The target was 4-oxalocrotonate tautomerase from Thiothrix.

Target sequence: MPYIRVQLGKPVSPTETLRLADGITDVMTTILHKKQSLVSVSVETLPASQWFIGGQNMAEQTETTAFVSAKITEGTNTVEEKAQAIAAIYTLLGEVLGTLAEASYIVLDCLPATDWGYGGRTPASRKG

Starting antibody Fv, numbered sequentially along each chain: VH: EVQLVESGGGLIQPGGSLRLSCAASGLTFSSIVLSWVRQAPGKGLEWVSVILVRDVTYYADSVKGRFTISRDNSKNTLYLQMNSLRAEDTAVYYCARIKNNRYSWGQGTLVTVSS VL: DIQMTQSPSSLSASVGDRVTITCQASQDIEFLLNWYQQKPGKAPKLLIYDADELHTGVPSRFSGSGSGTDFTFTISSLQPEDIATYYCQQYGDLSTTFGQGTRLEIK

Folding the sequences together gives this model.
Amino acid sequence: MPYIRVQLGKPVSPTETLRLADGITDVMTTILHKKQSLVSVSVETLPASQWFIGGQNMAEQTETTAFVSAKITEGTNTVEEKAQAIAAIYTLLGEVLGTLAEASYIVLDCLPATDWGYGGRTPASRKG
Amino acid sequence: EVQLVESGGGLIQPGGSLRLSCAASGLTFSSIVLSWVRQAPGKGLEWVSVILVRDVTYYADSVKGRFTISRDNSKNTLYLQMNSLRAEDTAVYYCARIKNNRYSWGQGTLVTVSS
Amino acid sequence: DIQMTQSPSSLSASVGDRVTITCQASQDIEFLLNWYQQKPGKAPKLLIYDADELHTGVPSRFSGSGSGTDFTFTISSLQPEDIATYYCQQYGDLSTTFGQGTRLEIK
Repeated sequence: MPYIRVQLGKPVSPTETLRLADGITDVMTTILHKKQSLVSVSVETLPASQWFIGGQNMAEQTETTAFVSAKITEGTNTVEEKAQAIAAIYTLLGEVLGTLAEASYIVLDCLPATDWGYGGRTPASRKG
Repeated sequence: EVQLVESGGGLIQPGGSLRLSCAASGLTFSSIVLSWVRQAPGKGLEWVSVILVRDVTYYADSVKGRFTISRDNSKNTLYLQMNSLRAEDTAVYYCARIKNNRYSWGQGTLVTVSS
Repeated sequence: DIQMTQSPSSLSASVGDRVTITCQASQDIEFLLNWYQQKPGKAPKLLIYDADELHTGVPSRFSGSGSGTDFTFTISSLQPEDIATYYCQQYGDLSTTFGQGTRLEIK
């Protein structure tokens, strides 16, 4: 049931977008054990001139920037699984986009089972 | 389509060593999960080892300390180094790629350990 | 490691029969279970993933059900080409252990 928002510091082709969405879906299912049909990924871009790291404008740098926020239910994954997912997403971004700035953040937003949902129902209500 | 081709199997005496290779095509190796699974003649499937991103590895207790999984991303090749081989290691060894919790299997390579 | 107990170990049935195979996990694995078919000399073939989802190209006579610790695989009307050994596989952890298999034969 995860929702993943991807924000990138450069334009991407339809092929690159598909590769990112496919790879993120694989991380969510294979590493975080989520149901594939419920993995929702959105990809958006910002101009590099609107992205700063250490106060430096990224339009003047060779590295690509990214931010990924993945919402998952709290308590459903171990520390090890979360660490592997963060590493896998960062590696995927670098493979698709080229050299990635180190200050590209991958965030796992762990939400209480009562505070989000799909199909109009919370995970708490689905457990019965 | 992903294709996986194992090689390097053969007949070896107990205590010997063997290195299996698995050549992959149609995928980017550094961002995927790869595994070795074996099947002794007339027996069921037994997970052997897995390698994750940044080369984090896990092993079945039966092979820990004797087998080493590794990969070379520049060659799209997965390896299994098998040392101190025993008769019970006799099996067909499959390499597998795990994607969306589903295994894609190679054809397997036979390792026979006997005197 | 999560242990998988598969039953029966062997089964003989007639063409047209309904066949049922079960797997029990040593701990709750939610829906994280696959079913495979293996014919002699061949690599395993995926039939069912995520406990109840039919893999592309697999005939609709095959199905899976269950969650948590108890899982069932069903062939609604057995066909001669269904002679094989069947395995469940859990992926609730990285060890991805298998059931011991069920050898299915036609009477």

All structures and binding outcomes described here came from computation, and none was measured.

## Mutant 1: VH T28Y

With VH T28Y, the complex was predicted to form more readily than with the starting design. Thr28, in CDR-H1, had only grazed target Glu95, whereas tyrosine packed against both Glu95 and Arg19. Its ring presumably reached far enough to cover the aliphatic stems of these two helical residues. This mutant became the incumbent.

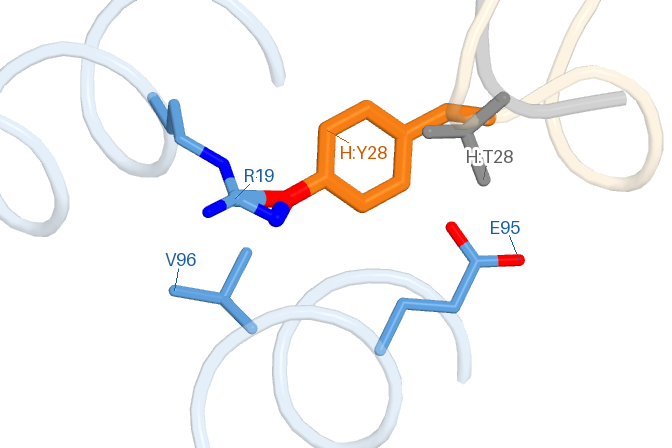
VH T28Y beside target Arg19, Glu95 and Val96, with the old side chain in gray, the new one in orange and target residues in blue. Here and below, any dashes link polar atoms that lie close in one sampled model; the text goes by what most predictions agree on, which may be fewer bonds.

## Mutant 2: VH N101F

Predicted engagement of the target waned with VH N101F. In CDR-H3, Asn101 had packed against target Thr29 and hydrogen-bonded to its backbone. Phenylalanine kept a main-chain bond to target Thr30 and lay against Thr29, Thr30 and His33, but could not make the side-chain bond. The added bulk apparently did not make up for losing a small polar group, and Asn101 stayed.

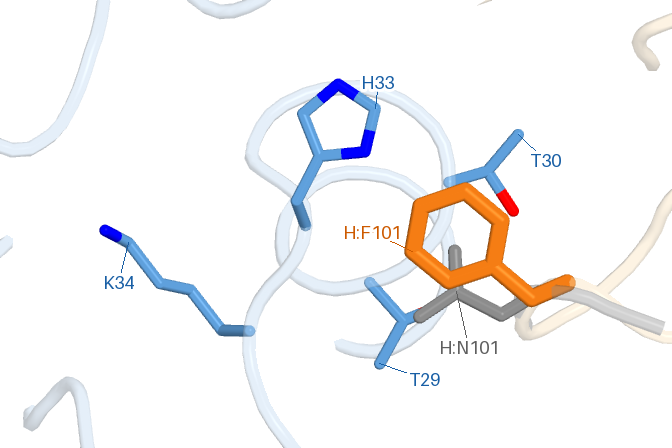
VH N101F with target Thr29, Thr30, His33 and Lys34.

## Mutant 3: VL G92R

What VL G92R did, in the model, was boost binding. Gly92 in CDR-L3 had scarcely met target His33. Arginine made a backbone hydrogen bond to that loop residue and a salt bridge to target Glu81. Either contact might have helped, as might replacing a flexible glycine with a residue that restrains the loop. The substitution was carried forward.

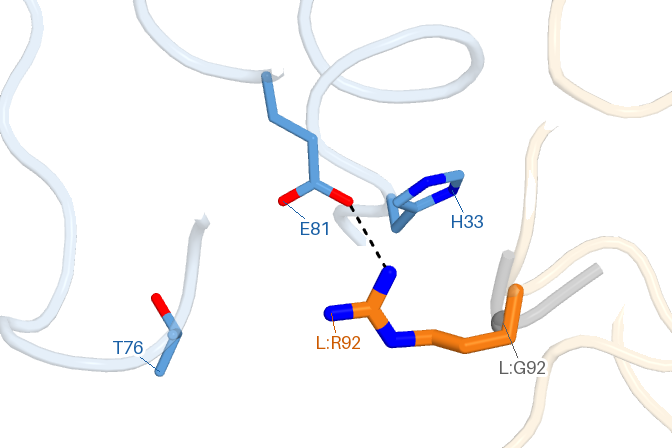
VL G92R with target His33, Thr76 and Glu81.

## Mutant 4: VH R102N

Predicted binding strength for VH R102N was lower than for the incumbent. Arg102, in CDR-H3, had hydrogen-bonded to target Gln36, while asparagine found no lasting partner on the target. An amide can bond with glutamine, but this one was probably too short to reach it. Arg102 was retained.

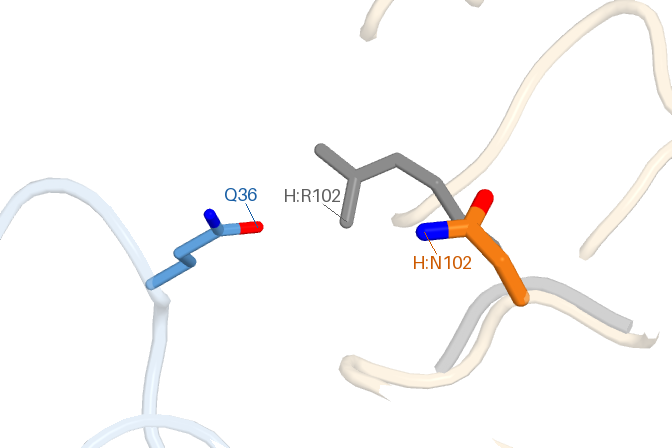
VH R102N with target Gln36.

## Mutant 5: VL Y91S

The computed binding verdict on VL Y91S was an improvement. Local contacts did not explain it, since tyrosine and serine at this CDR-L3 position both only brushed target His33.

The gains appeared on the other chain: VH Tyr28 packed against target Val96, VH Ser31 hydrogen-bonded to Arg19, and VH Val53 packed against Ala87. Removing the bulky ring may have let the Fv settle differently on the helices. This mutant became the incumbent.

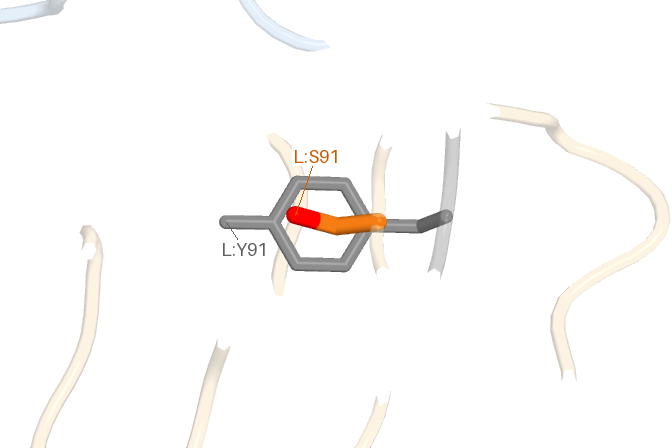
VL Y91S, with no target residue near enough to be drawn.

## Mutant 6: VL R92N

The sequence containing VL R92N was predicted to bind about as tightly as the incumbent. Arg92 had packed against and hydrogen-bonded to target His33, besides pairing with Glu81. Asparagine offered only a backbone bond to His33. Elsewhere, VH Tyr28 replaced VH Ser31 as the hydrogen-bond partner of target Arg19.

The salt bridge therefore looked dispensable, and the earlier gain over glycine more likely reflected the His33 bond or a steadier loop. Arg92 remained.

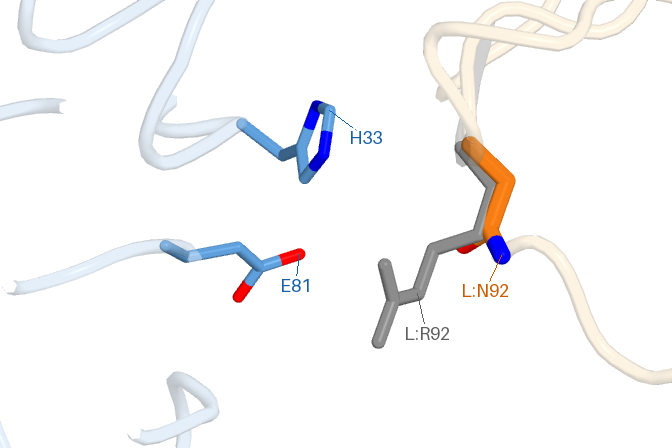
VL R92N with target His33 and Glu81.

## Mutant 7: VL Y49F

With VL Y49F, the complex was expected to form about as readily as before. This framework position lay at the fringe of target Gln36 with either ring in place. The tyrosine hydroxyl seemed to contribute little, but removing it brought no advantage, so Tyr49 stayed.

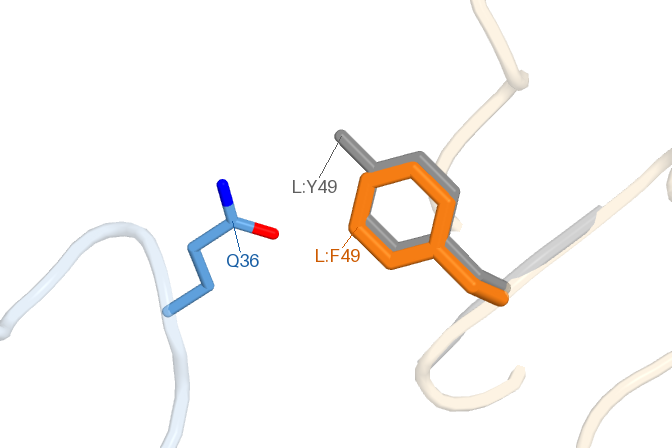
VL Y49F with target Gln36.

## Mutant 8: VL D50G

Modelled engagement persisted essentially unchanged with VL D50G. Asp50 in CDR-L2 had only skimmed target Lys35 and Gln36, and glycine made no stable contact. Around target Gln84, a hydrogen bond from VH Tyr58 appeared while packing by VH Val56 disappeared. Despite the nearby lysine, the aspartate had formed no salt bridge, which may be why it was expendable. The incumbent stood.

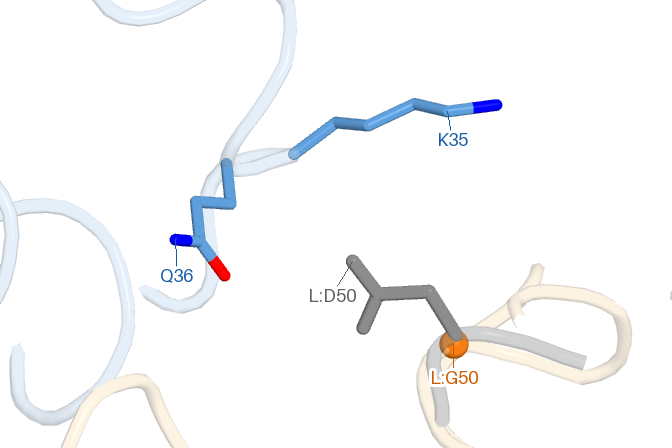
VL D50G with target Lys35 and Gln36.

## Mutant 9: VH R102K

The effect of VH R102K was to reduce predicted binding. Lysine preserved the positive charge but traded the hydrogen bond to target Gln36 for a glancing contact. VH Asn101 also lost its packing against target Thr29 and Thr30, and VH Ser31 its bond to Arg19.

Together with the asparagine result, this suggested that the position needed the reach and hydrogen-bonding geometry of arginine's guanidinium group, beyond charge or polarity alone. Arg102 was kept.

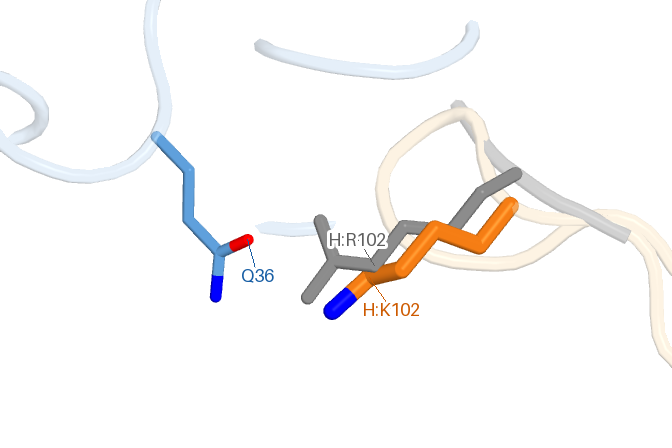
VH R102K with target Gln36.

## Mutant 10: VH Y28T

Computed binding strength for the reversion VH Y28T seemed level with the incumbent. Tyrosine had covered target Arg19, Glu95 and Val96, whereas threonine packed against Glu95 alone, and the bond from VH Ser31 to Arg19 was lost.

These losses did not explain a level outcome. The early advantage of tyrosine may have depended on the background, mattering less once both VL substitutions were present. Tyr28 was nevertheless retained.

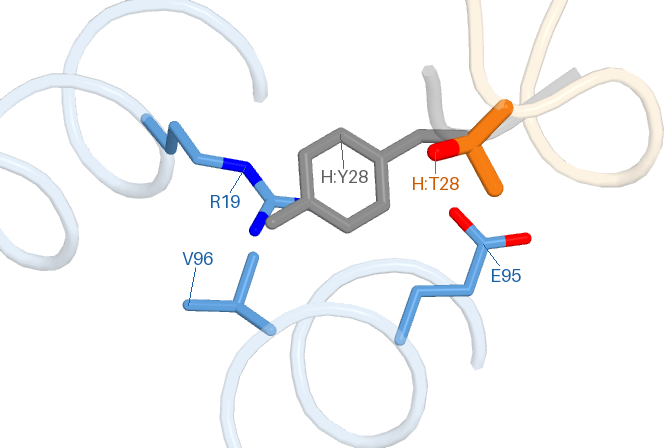
VH Y28T with target Arg19, Glu95 and Val96.

## Mutant 11: VH Y58K

For VH Y58K, the predicted binding verdict was steady. In CDR-H2, the hydrogen bond from Tyr58 to target Glu80 gave way to a salt bridge with the same residue. The carboxylate apparently accepted either partner, perhaps because the cost of desolvating a flexible lysine offset the attraction. The incumbent was unchanged.

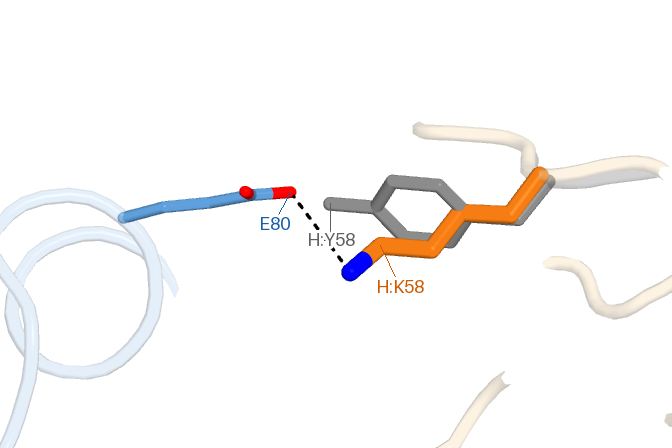
VH Y58K with target Glu80.

## Mutant 12: VH S31L

The sequence carrying VH S31L bound with roughly unchanged tightness in the model. Ser31 in CDR-H1 had hydrogen-bonded to target Arg19 and Glu95, with a further bond to Glu95 through its own backbone. Leucine instead packed against target Thr91, Leu92 and Glu95. VH Val53 also lost its contact with target Ala87, and VH Asn100 its bond to the backbone of Asp26. The new nonpolar packing seemingly balanced these losses, and Ser31 stayed.

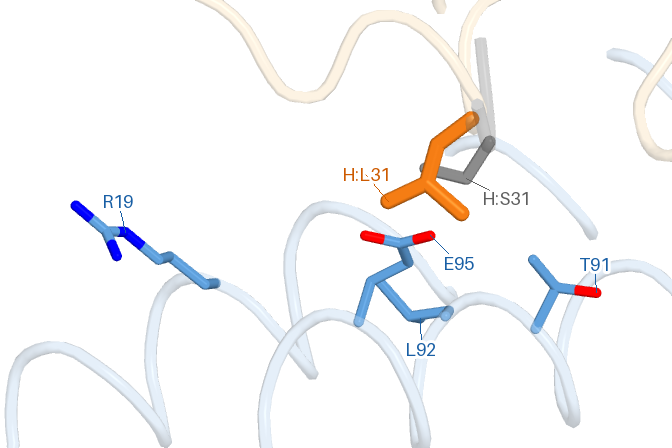
VH S31L with target Arg19, Thr91, Leu92 and Glu95.

## Mutant 13: VL L94E

With VL L94E, the complex was predicted to form less readily. Leu94 in CDR-L3 had lightly touched target Thr30 and Ile31, whereas glutamate put a negative charge close to target Glu81. VH Ser31 lost its bond to target Arg19 and its backbone bond to Glu95, and VH Val53 came away from Ala87. Repulsion between the carboxylates was the likely cause, possibly shifting the whole Fv. Leu94 was retained.

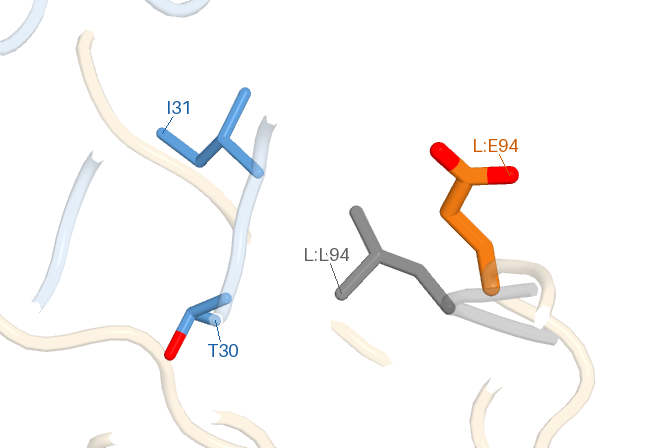
VL L94E with target Thr30 and Ile31.

## Mutant 14: VL Y49T

Computed engagement waned with VL Y49T. Threonine gave up the marginal contact that tyrosine had with target Gln36. VH Asn101 gained a bond to the backbone of target Thr29 but stopped packing against Thr29 and Thr30, and VL Phe31 lost its packing against target Lys34.

Because phenylalanine had been tolerated here, the aromatic ring probably served to support the neighboring binding loops. Tyr49 was kept.

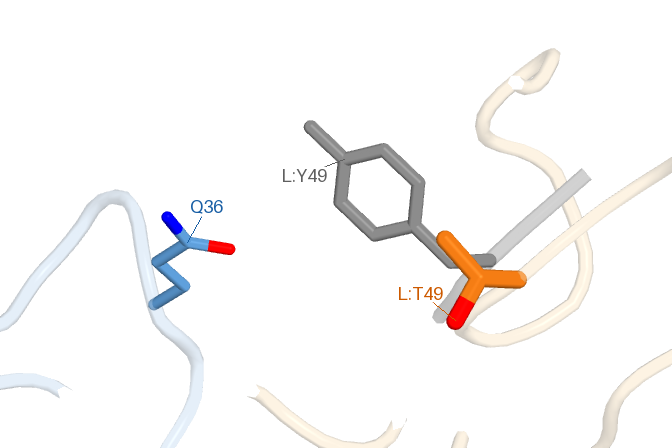
VL Y49T with target Gln36.

## The resulting design

The best design was mutant 5, which combined VH T28Y, VL G92R and VL Y91S. It was predicted to bind far better than the starting Fv, with a confidently modelled interface.

Final sequence: VH: EVQLVESGGGLIQPGGSLRLSCAASGLYFSSIVLSWVRQAPGKGLEWVSVILVRDVTYYADSVKGRFTISRDNSKNTLYLQMNSLRAEDTAVYYCARIKNNRYSWGQGTLVTVSS VL: DIQMTQSPSSLSASVGDRVTITCQASQDIEFLLNWYQQKPGKAPKLLIYDADELHTGVPSRFSGSGSGTDFTFTISSLQPEDIATYYCQQSRDLSTTFGQGTRLEIK

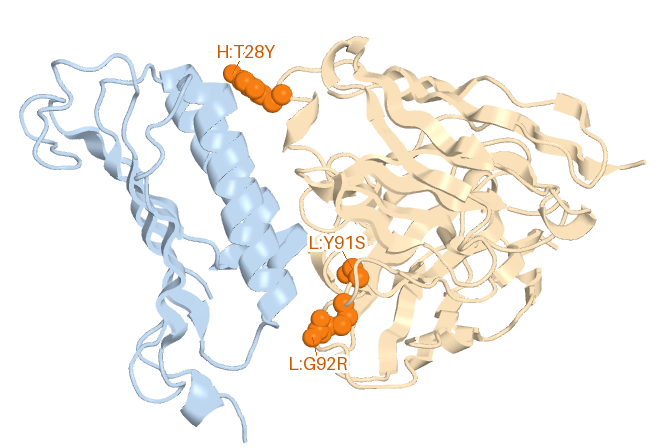
The whole final complex, with the target in pale blue, the binder in pale orange and the side chains that differ from the start as orange spheres.

## What the predictions favored

CDR-H3 held the target helix around Asp22 to Thr30, along with Gln36. The predictions favored arginine at VH 102 to reach Gln36, and a small polar asparagine over phenylalanine at VH 101. VH Ile98 packed against target Thr30, VH Lys99 paired with Asp22, and VH Asn100 bonded to Asp26, Thr29 and Thr30, although these three were never varied.

Also untested were VH Leu52, Val53, Arg54 and Val56, which covered target Ile31, Gln84, Ala87, Ala88 and Thr91 between them, and VL Phe31 and Leu32, which lay against the His33 to Lys35 loop. Near that loop, the predictions preferred serine to tyrosine at VL 91, and a residue bonding to His33 at VL 92, where arginine and asparagine served about equally.

The patch around target Arg19 and Glu95 was permissive, accepting serine or leucine at VH 31 and, in the final background, tyrosine or threonine at VH 28. Target Glu80 accepted a hydrogen-bond donor or a cation at VH 58, and the aspartate at VL 50 was optional. The changes to avoid, by these predictions, were an acid at VL 94 near target Glu81, loss of the aromatic ring at VL 49, a bulky hydrophobe at VH 101 and a shorter side chain at VH 102.